# Side-chain swaps in a nanobody designed against GlpE

The starting design was a nanobody that laid all three CDR loops across a patch of helices and loops on the thiosulfate sulfurtransferase GlpE from Psychromonas. Every structure and outcome here was predicted by a model, and none was measured.

The target: MSTFKLIEIAETKQRLQSEEAILVDTRDQQSFAADHVKGAFNLNNDTLKEFVDAVEFETPVFVVCYHGNSSKGVAQYLAEQGYEDTYSVEGGMTLWRELFPVESEAKL

The starting nanobody: QLQLVESGGGLVQAGGSMRLSCAASGTIFLLVVGWHRQAPGKQRELVAKIFSVFTTYDDSVKGRFTISRDNTKNTVYLQMNSLKVEDTAVYYCAASTRRYKSEAYWGQGTQVTVSS

Predicted structure:
Amino acid sequence: MSTFKLIEIAETKQRLQSEEAILVDTRDQQSFAADHVKGAFNLNNDTLKEFVDAVEFETPVFVVCYHGNSSKGVAQYLAEQGYEDTYSVEGGMTLWRELFPVESEAKL
Amino acid sequence: QLQLVESGGGLVQAGGSMRLSCAASGTIFLLVVGWHRQAPGKQRELVAKIFSVFTTYDDSVKGRFTISRDNTKNTVYLQMNSLKVEDTAVYYCAASTRRYKSEAYWGQGTQVTVSS
Repeated sequence: MSTFKLIEIAETKQRLQSEEAILVDTRDQQSFAADHVKGAFNLNNDTLKEFVDAVEFETPVFVVCYHGNSSKGVAQYLAEQGYEDTYSVEGGMTLWRELFPVESEAKL
Repeated sequence: QLQLVESGGGLVQAGGSMRLSCAASGTIFLLVVGWHRQAPGKQRELVAKIFSVFTTYDDSVKGRFTISRDNTKNTVYLQMNSLKVEDTAVYYCAASTRRYKSEAYWGQGTQVTVSS
């Protein structure tokens, strides 16, 4: 029964602030650098091993992408790897940045 | 081999403020990072810790101390306000993965002395 759940942005933000949980952002590096949620980890093929080595399977993992579609596949993949509490964030970063503050890494 | 270096300690009067920094030689943002302290003759105790954006505090420092981090600088901070003589201790930064807790990395410590 390795599967993910759907979650809304406001609940994701509340849970990130109230428990040991992590948000992963599956967008490309340029989009991530331009704007992202504070504390988000940019998950891609280059960073996946670092993530799995560091983050325990019991840790709730929320997955965000651009619009909330491709994050379902990534959330399902993580559930199949052993993550016990995985979510796809509805609306993605397109909606998140309209609702709540975001951060930037790069100045270019 | 991740290295942690604390700075910012020193002498401060009771009621004063001080900020400690823990600079890491590599990325720490998937790690649980904590501040611990050890007063003379006492065991080392956890003061505050942070994972992602989630923070926890020892009851003795709640409302006075704030842990934060700057991932672009690989640095974790401890802002200490309303300092008391009881806060006098060597403060240590520690970082670990939840999966590899036995491999915690520790700094050398920084002395904080609160005078009345």

Numbering runs sequentially along each chain, without an antibody scheme. In CDR1, F29 and L30 rested on target F41, with L30 also reaching target E50, F51, A54 and V55. In CDR2, K49 formed a salt bridge with target E20, while the binder's F51, V53 and F54 covered target L16 through I22. In CDR3, R98 paired with target E20 and E56, and R99 hydrogen-bonded to the backbone of target V52 and V55.

Each mutant was built from, and compared with, the best nanobody so far, called the parent sequence.

## F54D/T97F

The first mutant, F54D/T97F, was predicted to destabilize the complex severely. Binder F54 had lain against target S18, E19 and E20, and T97 against target A54, but the mutant could not be placed reliably. An aspartate may have been repelled by the glutamates, or the new ring may have crowded CDR3.

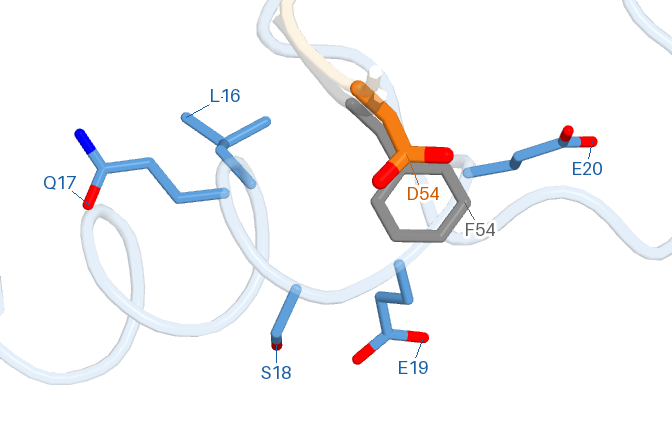
F54D near target L16 through E20, with the old side chain gray, the new one orange and target residues blue. In every panel, a dashed line is a polar contact in that particular model; the text counts only contacts that most of the models share.

## S52Y/R98Y

S52Y/R98Y was expected to hurt badly. Binder S52 had only grazed target A21, I22 and G39, whereas R98 had made salt bridges with target E20 and E56. No dependable arrangement emerged, leaving lost charge and added bulk both as possible causes.

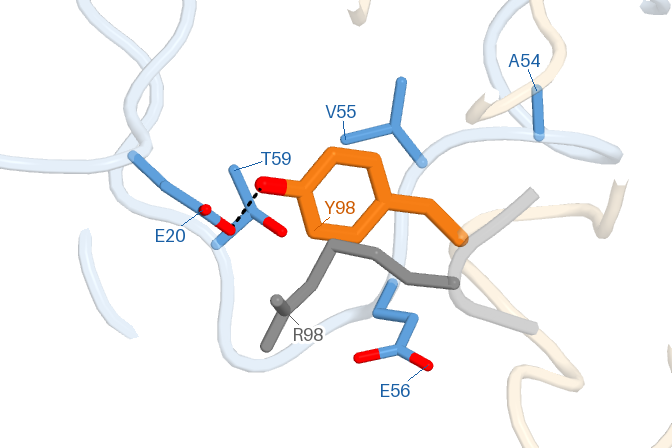
R98Y beside target E20, E56 and T59.

## L30T

L30T alone was predicted to be strongly destabilizing. The leucine had nestled among target F41, E50, F51, A54 and V55, and with threonine the nanobody's position became uncertain. A shorter, more polar side chain probably covered this largely hydrophobic patch poorly.

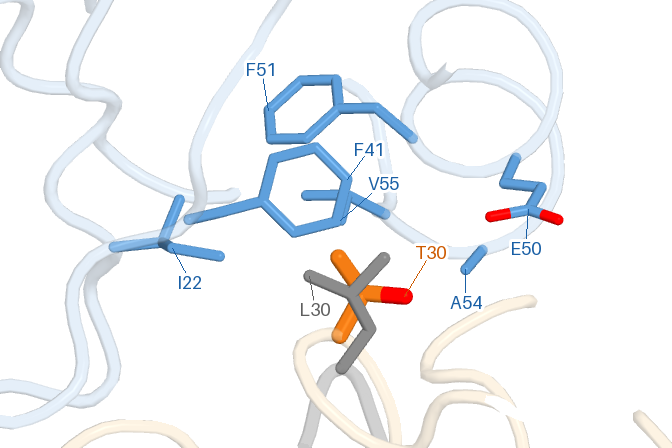
L30T among target F41, E50, F51, A54 and V55.

## T27N/F51Y

T27N/F51Y was predicted to stabilize the complex and became the parent sequence. Where binder T27 had brushed target E50, asparagine hydrogen-bonded to it. Binder Y51 kept a ring against target E20, A21 and T59, though no longer I22. An amide suits a neighboring carboxylate, but neither swap was tried alone, so neither could take the credit.

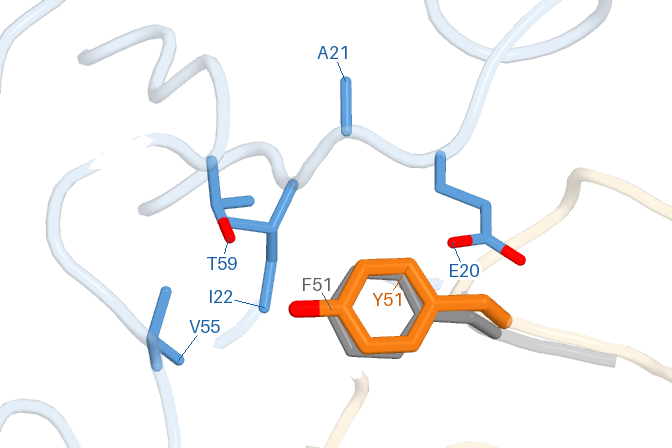
F51Y beside target E20, A21, I22 and T59.

## F29E/R98N

With F29E/R98N, the prediction was a large destabilization, with no trustworthy pose. Binder F29 had leaned on target F41, and in this parent R98 paired with target E20 and hydrogen-bonded to target T59. A charge facing an aromatic ring may have been costly, as may a short polar residue at 98.

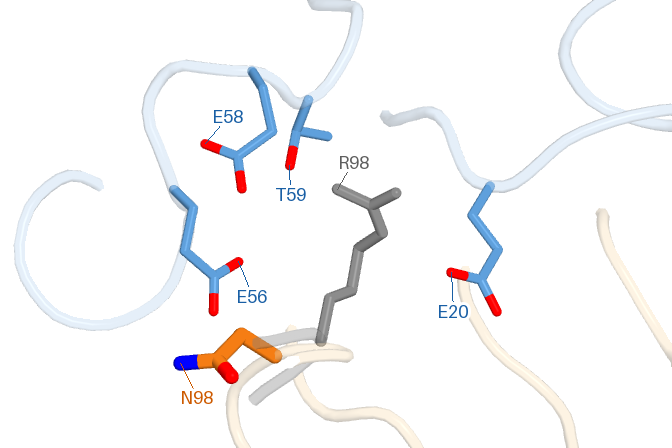
R98N, overlaid on the parent's pose, near target E20, E56 and T59.

## F29I

F29I was expected to help, and it was carried forward. Isoleucine met target F41 just as phenylalanine had, so the contacts did not explain the gain. Evidently this position did not need a ring.

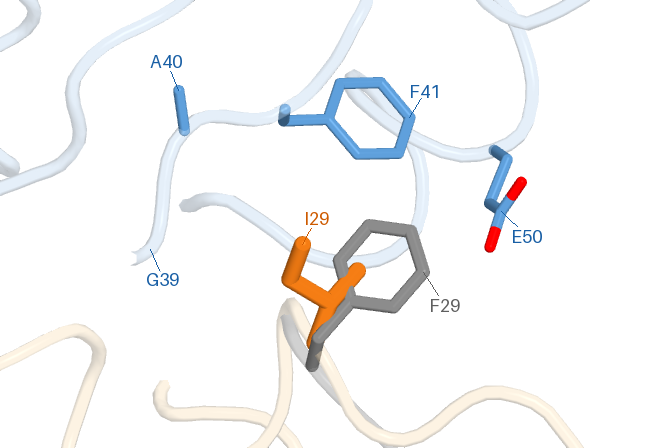
F29I beside target G39, A40 and F41.

## I29L/Y51K

I29L/Y51K was predicted to destabilize the complex greatly, and its placement was unresolved. Binder I29 had touched target F41, and Y51 now lay over target E20, A21 and I22. Lysine might have complemented the glutamate, but it lacked the ring's broad face. It was the more drastic swap, although the leucine could not be ruled out.

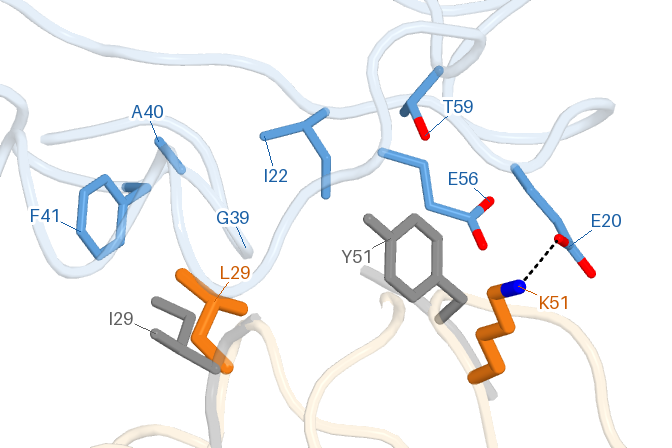
Y51K and I29L near target E20, I22 and F41.

## Y51N/F54N

Y51N/F54N was expected to hurt considerably. The two binder rings had together spanned target Q17 through I22, and without them no convincing pose remained. Small amides presumably offered too little surface to cover that stretch.

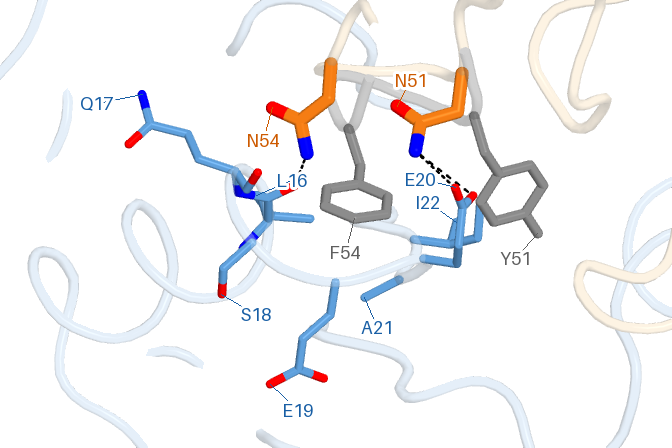
F54N and Y51N along target L16 through I22.

## N27Y

For N27Y, a large destabilization was predicted. Tyrosine traded the hydrogen bond to target E50 for packing against target F41 and E50. Binder I29 gained target G39, but Y51 lost target I22 and F54 lost target Q17. The bulky ring may have shifted the nanobody at the expense of CDR2.

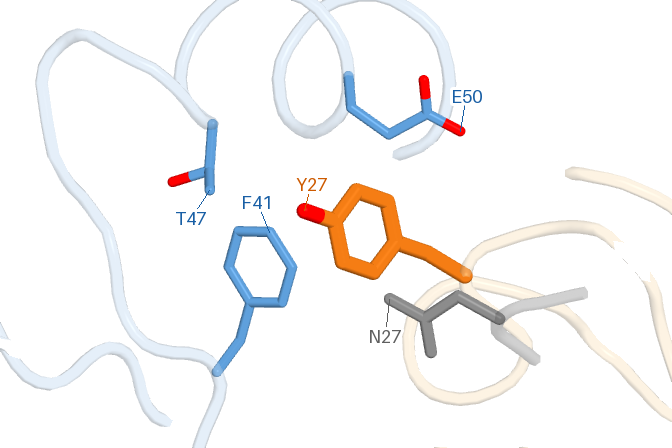
N27Y beside target F41, T47 and E50.

## I29V/R98L

I29V/R98L was predicted to stabilize the complex and took over as the parent sequence. Valine stayed on target F41. Leucine gave up the salt bridge to target E20, settled against target E56 and T59, and formed a main-chain hydrogen bond with target A54. Binder R99 gained bonds to the backbone of target V52 and A54.

Meanwhile, binder N27 lost its bond to target E50, L30 lost target V55, and F54 lost target Q17. A closer fit of the CDR3 backbone may have outweighed these losses, though the two swaps' shares could not be separated.

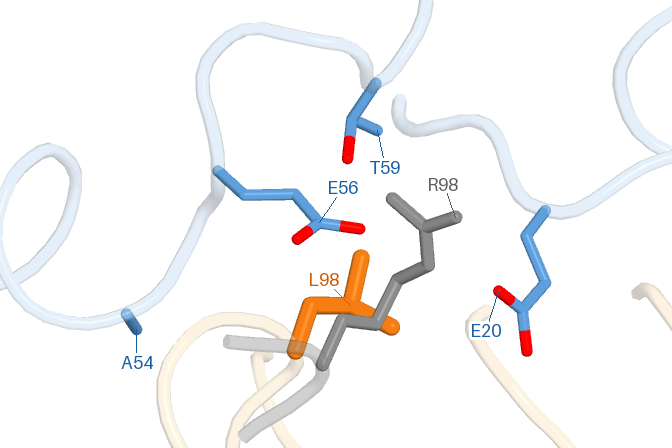
R98L among target E20, A54, E56 and T59.

## R99K/Y100K

R99K/Y100K was expected to make little difference, and the parent sequence stayed. Binder K99 kept hydrogen bonds to the backbone of target V52 and A54, though not V55. Binder Y100 had only skimmed target D53, K100 found no lasting partner, and L30 picked up target I22. Lysine, also long and positive, apparently did much of arginine's job.

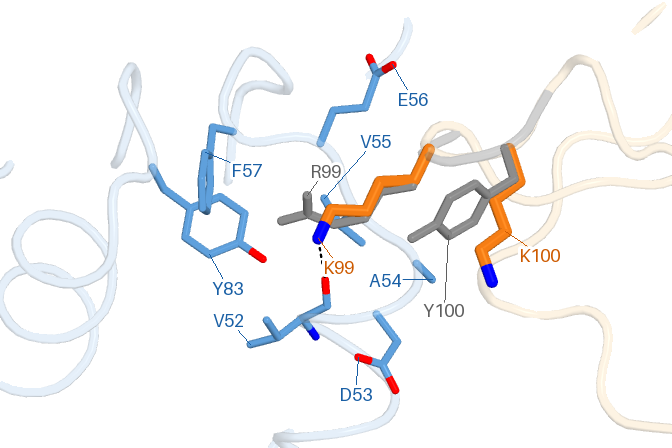
R99K and Y100K along target V52 through F57.

## L30A/L98R

L30A/L98R was predicted to be heavily destabilizing, with no reliable placement. Binder L30 had sat against target F41, E50, F51 and A54, and L98 against target E56 and T59. Earlier parents had accommodated arginine at 98, so the shortened side chain at 30 was the likelier, though unproven, cause.

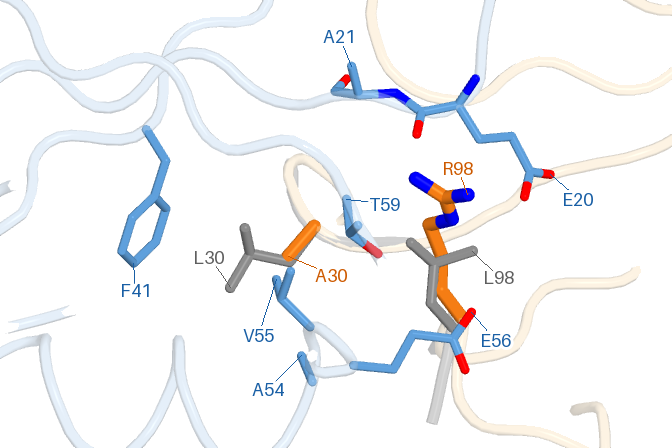
L98R and L30A, overlaid on the parent's pose, near target E20, F41, A54 and E56.

## L98F/R99S

L98F/R99S was expected to hurt severely, and the binding geometry became uncertain. Both original residues had hydrogen-bonded to the main chain of target A54. Serine probably lacked arginine's reach toward target V52 and V55, and a ring at 98 may have disturbed the backbone pairing.

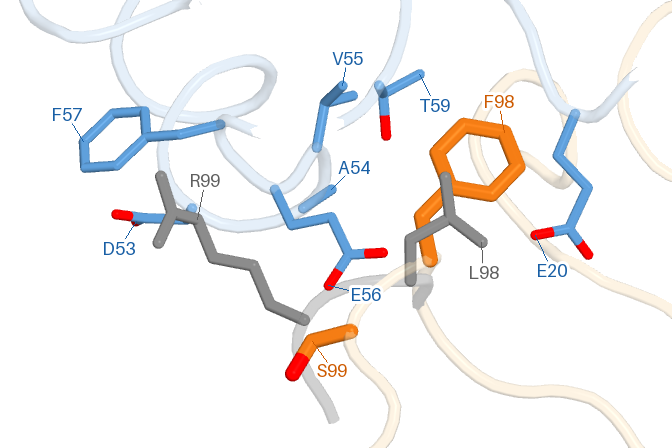
R99S and L98F, overlaid on the parent's pose, near target D53 through F57.

## L30A/V53L

A sharp destabilization was predicted for L30A/V53L. Alanine kept target F41 but lost target E50, F51 and A54, while binder L53 retained valine's contacts with target L16, Q17 and K38. Hydrogen bonds appeared elsewhere, including binder N27 to target E50, yet L98 and R99 both lost their main-chain bonds to target A54. Underfilling at position 30 may have unsettled CDR3, although V53L could have contributed.

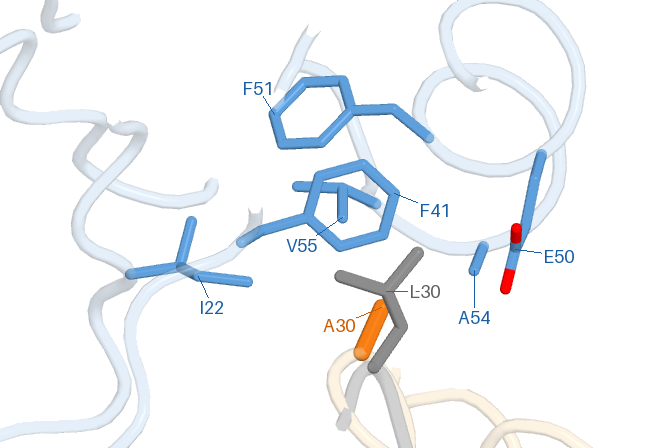
L30A among target F41, E50, F51 and A54.

## R99V

On its own, R99V was expected to hurt greatly, leaving no credible pose. Arginine had bonded to the backbone of target V52 and V55 while lying along target A54, E56 and F57. Valine's short side chain cannot donate hydrogen bonds, which plausibly explained the loss.

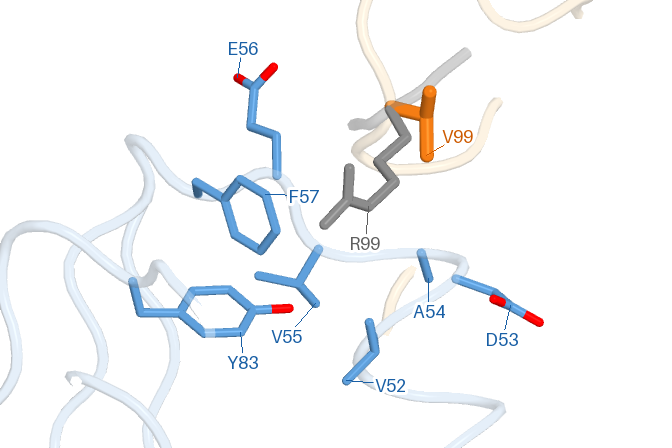
R99V, overlaid on the parent's pose, beside target V52 through F57.

## L98Y

L98Y was predicted to destabilize the complex substantially. Tyrosine hydrogen-bonded to target E20, but lost target T59 and the main-chain bond to target A54. Binder K101 also lost its salt bridge with target E20, and Y51 slipped off target A21 and I22. The ring seemed to win its new bond by displacing its neighbors.

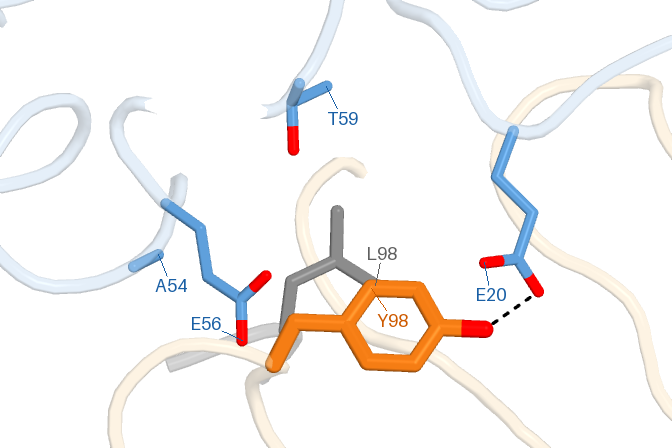
L98Y among target E20, A54, E56 and T59.

## T27N/F29V/F51Y/R98L

The best design overall was the I29V/R98L mutant, which carried T27N/F29V/F51Y/R98L relative to the start. Its complex was predicted to be far more stable than the original, with a confidently modelled interface.

Its sequence: QLQLVESGGGLVQAGGSMRLSCAASGNIVLLVVGWHRQAPGKQRELVAKIYSVFTTYDDSVKGRFTISRDNTKNTVYLQMNSLKVEDTAVYYCAASTLRYKSEAYWGQGTQVTVSS

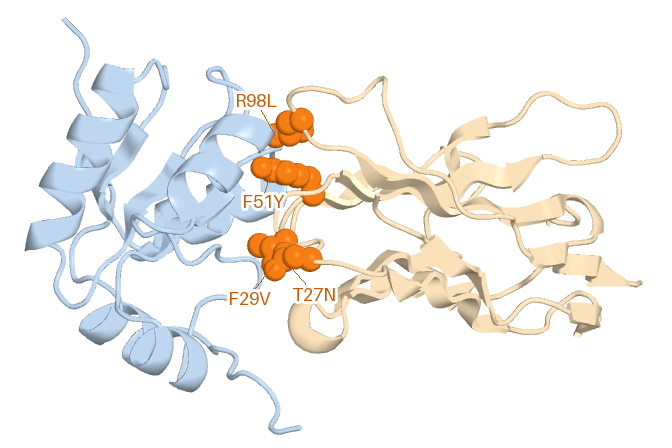
The final complex, with the target pale blue, the binder pale orange and the side chains changed from the start as orange spheres.

The predictions favored an interface carried by all three loops. The clearest requirements were a leucine-sized hydrophobe at binder position 30, facing target F41, F51 and A54, and a long, positive hydrogen-bond donor at 99, reaching the target backbone around V52. Leucine at 98 went with main-chain pairing to target A54. A branched aliphatic residue suited 29, and a compact polar one suited 27. Rings at binder 51 and 54 appeared to suit target S18 through I22, though that evidence came from paired swaps, while binder K49 and K101 met the charge of target E20.

The predictions argued against shortening binder residue 30 or 99, trading the CDR2 rings for charged or small polar groups, and placing tyrosine at 27 or 98, where new local contacts came with losses elsewhere.